Scientist: The target is an archaeal DUF192 domain-containing protein, with this sequence: MIKVNNKIIIKKKKIISPLKQGLGLMFFPRKKFDFGLIFKREYESIVGSSIHMLFVFYSINVLFLDSNKKVIDIKKRLRPFTFYSPKKKAKYIIELPIETDISFIKINDIISF

The starting design is a 75-residue minibinder: PTREEVIEEIYAQAAEGVERALALEPGADAEAIFRFTARHLLRPTFLQYGGPLSEEEVEELVEEGLRRYREAAAQ

Backbone model:
Amino acid sequence: MIKVNNKIIIKKKKIISPLKQGLGLMFFPRKKFDFGLIFKREYESIVGSSIHMLFVFYSINVLFLDSNKKVIDIKKRLRPFTFYSPKKKAKYIIELPIETDISFIKINDIISF
Amino acid sequence: PTREEVIEEIYAQAAEGVERALALEPGADAEAIFRFTARHLLRPTFLQYGGPLSEEEVEELVEEGLRRYREAAAQ
């Protein structure tokens, strides 16, 4: 499960090893996306943490975390066929279904997963 | 990982991309999707693990991946 300040935001998680991260949600059916998808990057970088939504056919919510799992950027409703770069270097990227309520999450909150 | 392990993982992901795409649209062109997906994944993955690829190397790896994909489908 994925938590913010001891509150569960989503029960299912999948952590992708760095080598397997290329495909992401490309062509993944919306109905099966009911988990938090966690990308652990080899290193923190803005370019390496940028997201494109090529062939992702639905909007998602995204959390960008530093190496201490502290929220450094939040992108709500990232749309298909768009690109987004985080405001700061990120170590973890969490992609979440649009239905996952992240409205209460603030910069500097700590995520556990 | 070794160079070959990186390549094999890219091909596995491209094949999974085909499976996903066919589940969304059964009439999709499987080989076109494999080729696009493999090409899309090669350079970013190699920047992390194997160093830069020339355009010629990318195309060679894409065509070899497609050959392996066809062989697997024939079995």

Where does it sit on the target?

Colleague: On loops rich in hydrophobic residues, including the target's Leu19, Leu23, Met26, Phe27 and Phe55. All structures and outcomes here are computed, not measured.

Scientist: What's the binding verdict on Gln13→Leu + Phe36→Glu in the binder?

Colleague: Unfavorable: weaker predicted binding, with no reliable pose. Gln13 hydrogen-bonds to the target backbone at Leu19, Gly22 and Leu23, which leucine's side chain cannot do. Glutamate also puts a charge where Phe36 meets target Phe55. Either could be responsible.

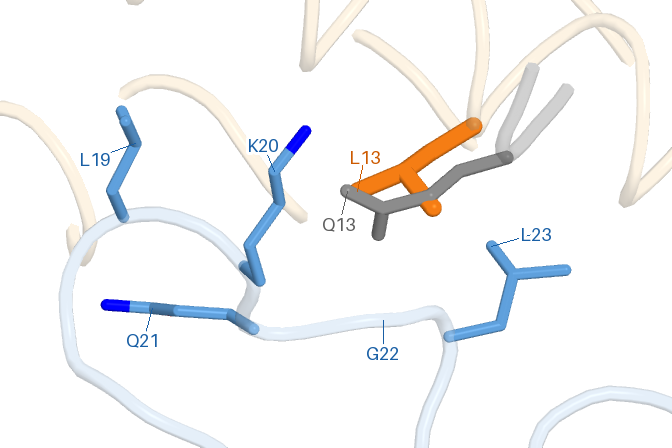
Gln13→Leu near target Leu19, Gly22 and Leu23, with the old side chain gray, the new one orange and target residues blue. Throughout, dashed lines are the polar contacts of just the one model drawn; the text goes by what most predictions agree on, which may be fewer bonds.

Scientist: Would Ile33→Val + His40→Glu disrupt binding?

Colleague: No, predicted binding looks undisturbed. Valine keeps the contact with target Phe27. Glu40 loses histidine's hydrogen bond to target His52 and its packing against Met26, but binder Phe36 now reaches Met26, perhaps compensating. The starting design stays.

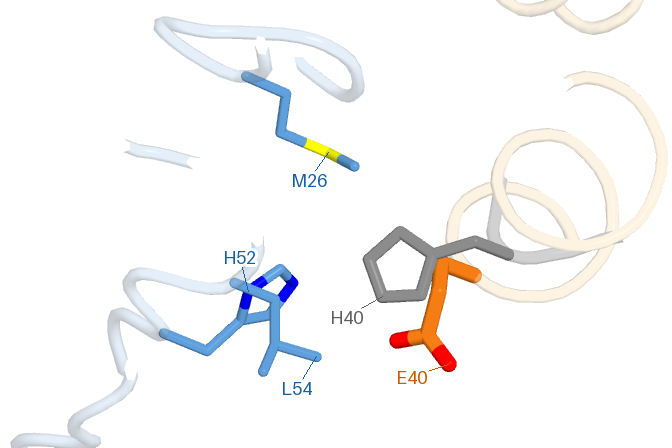
His40→Glu beside target Met26, His52 and Leu54.

Scientist: How should His40→Asp + Val62→Ala rank against the starting design?

Colleague: Above it in predicted binding, so both substitutions carry forward. Asp40 keeps the hydrogen bond to target His52, and binder Phe36 gains target Met26 and Leu54, though the binder's first helix loses some packing. The shorter carboxylate may suit His52 better than glutamate does. Position 62 makes no lasting target contact, but its contribution isn't isolated.

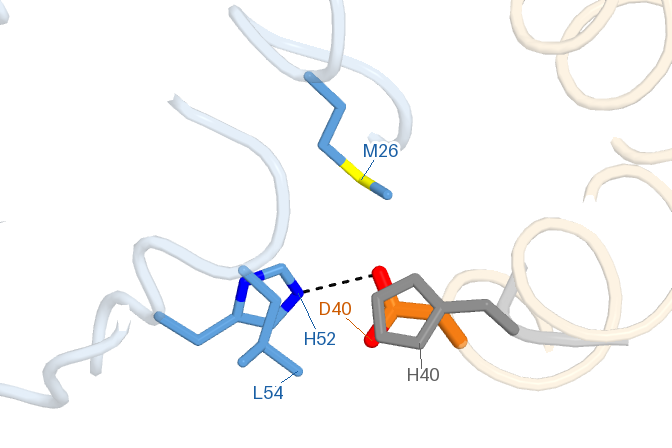
His40→Asp beside target Met26, His52 and Leu54.

Scientist: What's the verdict on Gly17→Met + Arg20→Phe + Asp40→Thr?

Colleague: Unfavorable: much weaker predicted binding, with no dependable placement. Phenylalanine cannot reproduce Arg20's hydrogen bonds to the target backbone at Gly24 and Met26. Methionine might crowd target Leu23 and Phe27, and threonine might lose the bond to target His52.

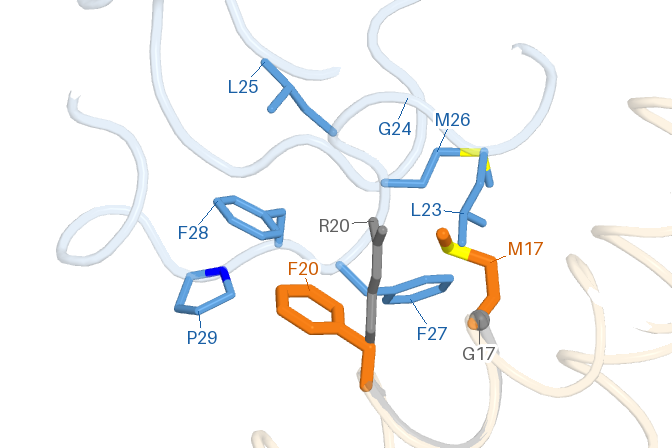
Arg20→Phe + Gly17→Met, laid onto the earlier design's pose, near target Leu23, Gly24, Met26 and Phe27.

Scientist: Would Leu24→Phe + Phe36→Leu + Tyr49→Ala disrupt binding?

Colleague: Yes, severely, in the prediction, and the pose is uncertain. Three contact areas change together: Leu24 rests on target Phe27 and Phe57, Phe36 on target Met26, Leu54 and Phe55, and Tyr49 on target Pro18 and Leu19. No single substitution can be blamed.

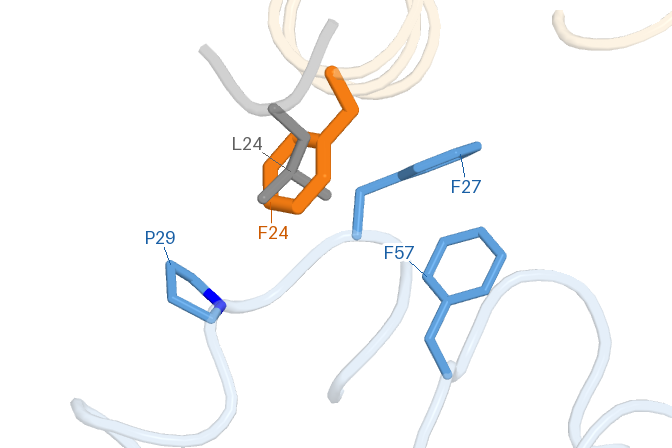
Leu24→Phe near target Phe27, Pro29 and Phe57.

Scientist: How should Gln48→Phe rank against the best design so far?

Colleague: Below it in predicted binding. In that design, Gln48 lies against target Glu42 and hydrogen-bonds to its backbone. A phenyl ring cannot make that bond, a plausible cause, though the variant has no trustworthy pose to confirm it.

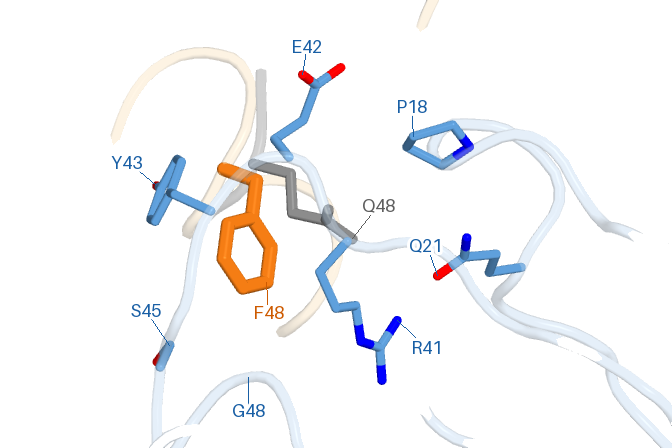
Gln48→Phe near target Arg41, Glu42 and Tyr43.

Scientist: What's the verdict on Arg20→Lys + Tyr49→Phe?

Colleague: Unfavorable: far weaker computed binding, without a settled pose. Lysine keeps the charge but lacks arginine's branched group, which bonds to the target backbone at Gly24 and Met26. Phenylalanine keeps Tyr49's ring but lacks its hydroxyl. Lost hydrogen bonding at either position could explain it.

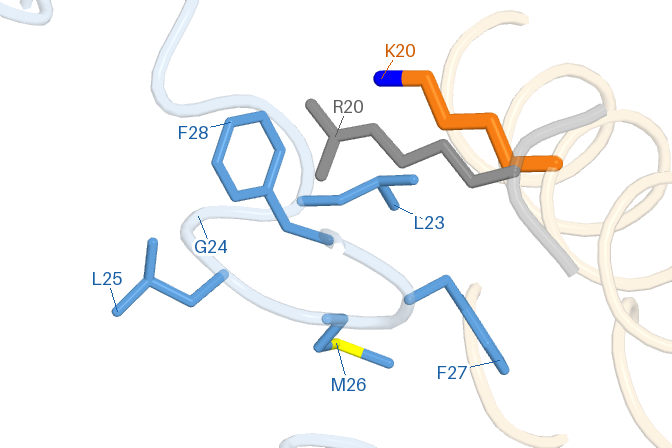
Arg20→Lys beside target Gly24, Met26 and Phe27.

Scientist: Would Ala21→Tyr + Phe36→Ala + Gln48→Leu disrupt binding?

Colleague: Yes, binding is predicted to weaken, and the new contacts are unclear. Tyrosine may be too large where Ala21 meets target Phe27, alanine removes the ring lying against target Leu54 and Phe55, and leucine cannot replace glutamine's bond to target Glu42.

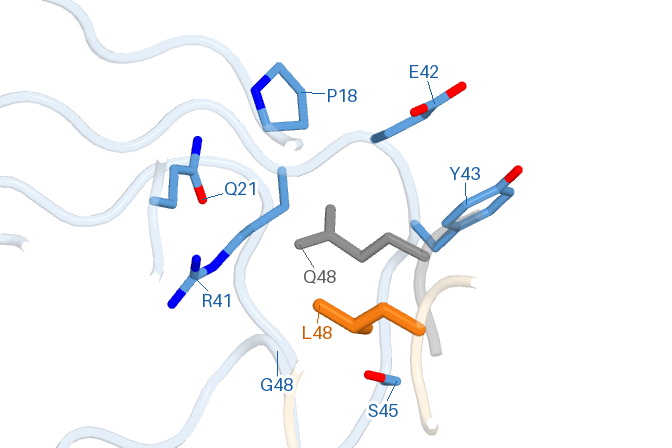
Gln48→Leu near target Arg41, Glu42 and Tyr43.

Scientist: Where does Thr2→Ser rank?

Colleague: Level with the best design so far in the prediction, and it isn't kept. Neither side chain in this binder loop steadily touches the target. Binder Gln48 gains a backbone hydrogen bond to target Tyr43, without evident benefit.

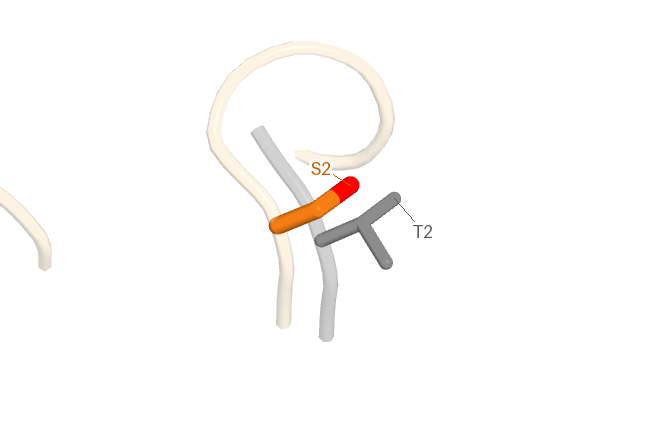
Thr2→Ser, with no target residue close enough to draw.

Scientist: What's the verdict on Glu25→Phe?

Colleague: Favorable: stronger predicted binding, and it carries forward. Glutamate at this loop position has no stable target contact, whereas phenylalanine packs against target Phe27 and Phe57. Covering more of that aromatic patch probably explains the gain.

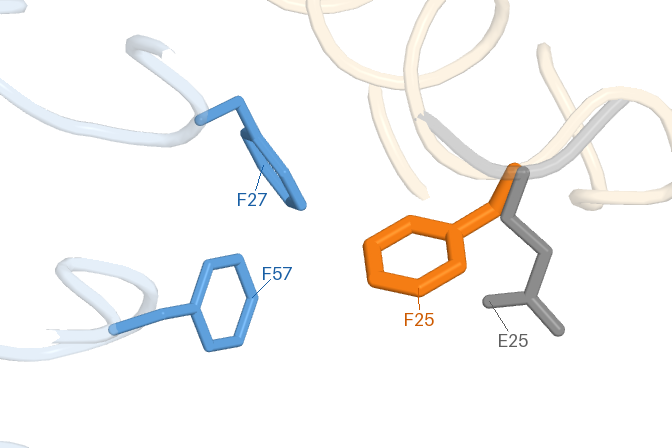
Glu25→Phe beside target Phe27 and Phe57.

Scientist: With Phe25 in place, would Thr2→Ser disrupt binding?

Colleague: No, modelled binding looks undisturbed. Removing threonine's methyl group still leaves position 2 off the interface, and the design keeps threonine.

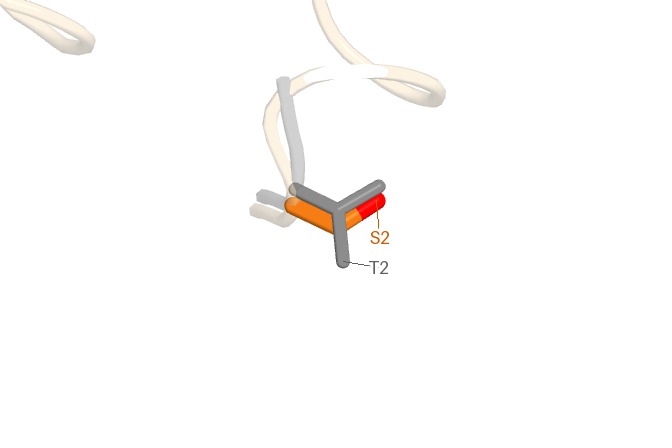
Thr2→Ser, with no target residue within drawing distance.

Scientist: How does Thr2→Ser + Leu41→Met + Pro44→Gly rank?

Colleague: Above the best design so far in predicted binding, and all three are kept. In the second helix, Leu41 touches target Gly22, while the longer methionine also reaches Leu23. Binder Arg20 gains target Phe28, and binder Thr37 replaces Phe36 against target Met26. Positions 2 and 44 make no steady contact, but glycine could relax its loop, so methionine cannot take sole credit.

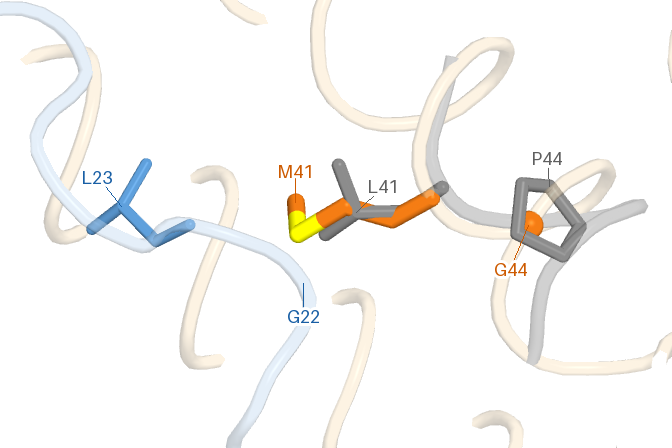
Leu41→Met + Pro44→Gly, with target Gly22 and Leu23.

Scientist: What's the verdict on Phe36→Ile?

Colleague: Indifferent: no real predicted change, so Phe36 stays. Isoleucine retains target Phe55 but loses Leu54, while binder Thr37 shifts from target Met26 to Phe55. An aromatic ring seems dispensable here.

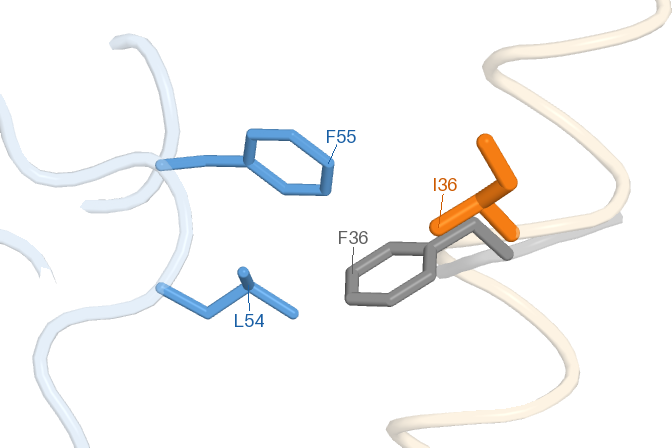
Phe36→Ile beside target Leu54 and Phe55.

Scientist: Would Pro1→Arg + Phe36→Tyr disrupt binding?

Colleague: Yes, predicted binding falls sharply, leaving no convincing pose. Arginine introduces charge where Pro1 touches target Leu19, and tyrosine adds a hydroxyl near target Leu54 and Phe55. Either hydrophobic surface might tolerate that polarity poorly.

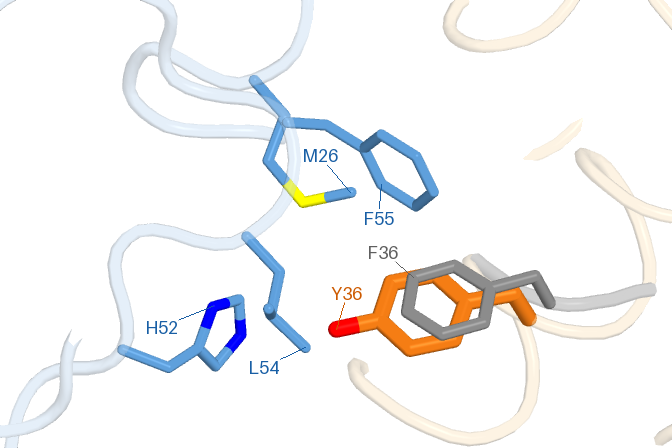
Phe36→Tyr near target Met26, His52, Leu54 and Phe55.

Scientist: Where does Ala21→Val + Ile33→Arg rank?

Colleague: Far below the best design so far in predicted binding. Both original residues nestle against target Phe27. Branched valine may crowd it or strain the binder's helix, while arginine brings charge into hydrophobic packing. The pose is too uncertain to distinguish these explanations.

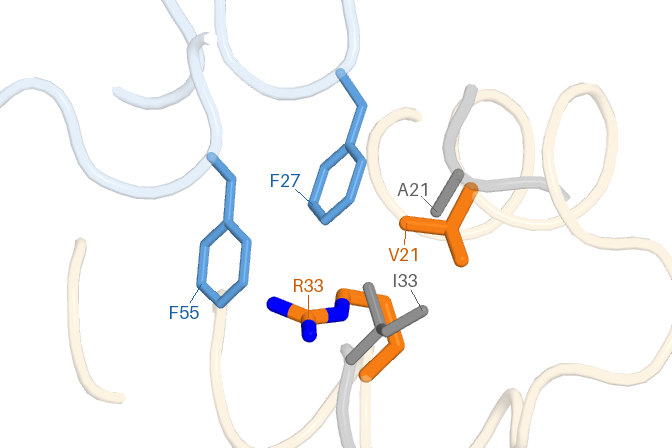
Ile33→Arg + Ala21→Val near target Phe27 and Phe55.

Scientist: What's the verdict on Thr37→Leu + Gly50→Met?

Colleague: Favorable: stronger computed binding, and both carry forward. Thr37 touches target Met26, whereas leucine also reaches Leu23, plausibly a better hydrophobic match. Binder Phe46 gains target Leu19 and Gly22, and binder Gln48 gains target Tyr43, although some first-helix contacts disappear. Position 50 makes no steady contact before or after, but could act indirectly.

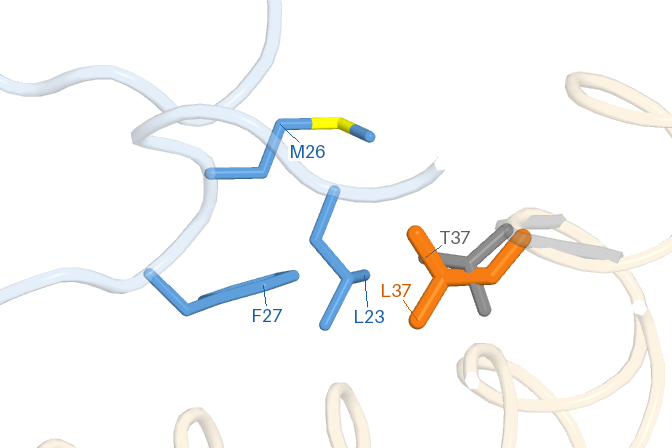
Thr37→Leu beside target Leu23, Met26 and Phe27.

Scientist: Would Phe36→Gly + Leu37→Ile disrupt binding?

Colleague: Yes, binding is predicted to weaken. Glycine only grazes target Leu54 and Phe55, which Phe36 covers, and may destabilize the second helix. Ile37 adds target Phe27 and Phe55 to leucine's contacts, but binder Leu24 loses target Phe57. The additions apparently don't offset the losses.

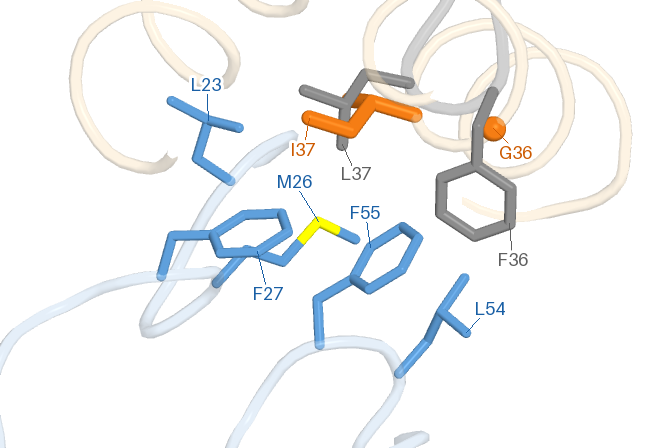
Leu37→Ile + Phe36→Gly near target Met26, Phe27, Leu54 and Phe55.

Scientist: How does Arg20→Gln rank?

Colleague: Far below the best design so far in predicted binding. Arginine lies across target Leu23 and Phe27 while bonding to the backbone of Gly24 and Met26. The shorter glutamine merely brushes this loop and loses those bonds. As a lone substitution, it suggests that arginine's reach and hydrogen-bond donors matter greatly.

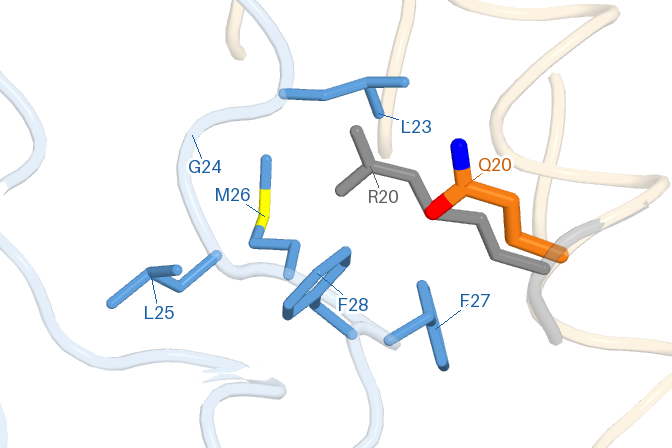
Arg20→Gln beside target Leu23, Gly24, Met26 and Phe27.

Scientist: What's the verdict on Arg20→Ser + Tyr49→Phe?

Colleague: Unfavorable: much weaker predicted binding. Serine loses arginine's backbone bonds and scarcely reaches target Phe27. Phe49 touches target Pro18 and Glu42, but loses Leu19 and the hydrogen bond that Tyr49 now makes to Glu42. Losing arginine could suffice, so the hydroxyl's importance remains unresolved.

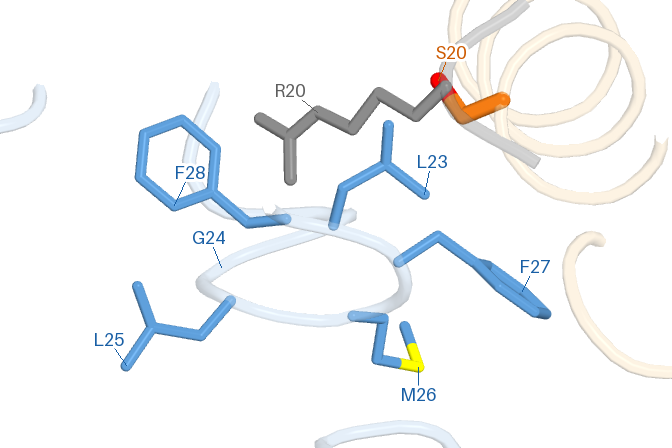
Arg20→Ser beside target Leu23, Gly24, Met26 and Phe27.

Scientist: Which design is best overall?

Colleague: The one carrying Thr2→Ser + Glu25→Phe + Thr37→Leu + His40→Asp + Leu41→Met + Pro44→Gly + Gly50→Met + Val62→Ala. It is predicted to bind far better than the start, with a confidently modelled interface. Its sequence is: PSREEVIEEIYAQAAEGVERALALFPGADAEAIFRFLARDMLRGTFLQYMGPLSEEEVEELAEEGLRRYREAAAQ

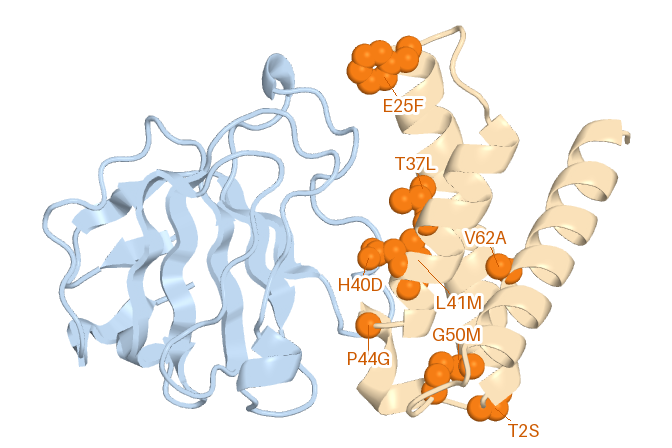
The whole final complex, with the target pale blue, the binder pale orange and side chains that differ from the start as orange spheres.

Scientist: So what does this target want from a binder?

Colleague: The predictions favor hydrogen bonds to its loop backbone, surrounded by hydrophobic packing. Binder Arg20 is the clearest anchor, bonding to target Gly24 and Met26, while binder Gln13 bonds to target Leu19 and Gly22. Other favored polar contacts are Asp40 with target His52, Gln48 beside target Glu42 and Tyr43, and Tyr49 bonding to target Glu42 while covering Pro18 and Leu19.

For packing, they favor Phe25 and Leu24 against target Phe27 and Phe57, with small Ala21 and aliphatic Ile33 alongside. Binder Leu37 and Met41 cover the target's Leu23 region, and position 36 takes phenylalanine or isoleucine against target Phe55.

They argue against replacing binder Arg20 or putting phenylalanine at 48. More tentatively, because those substitutions come in combinations, they disfavor extra bulk at 21, charge at 33, and tiny or polar side chains at 36.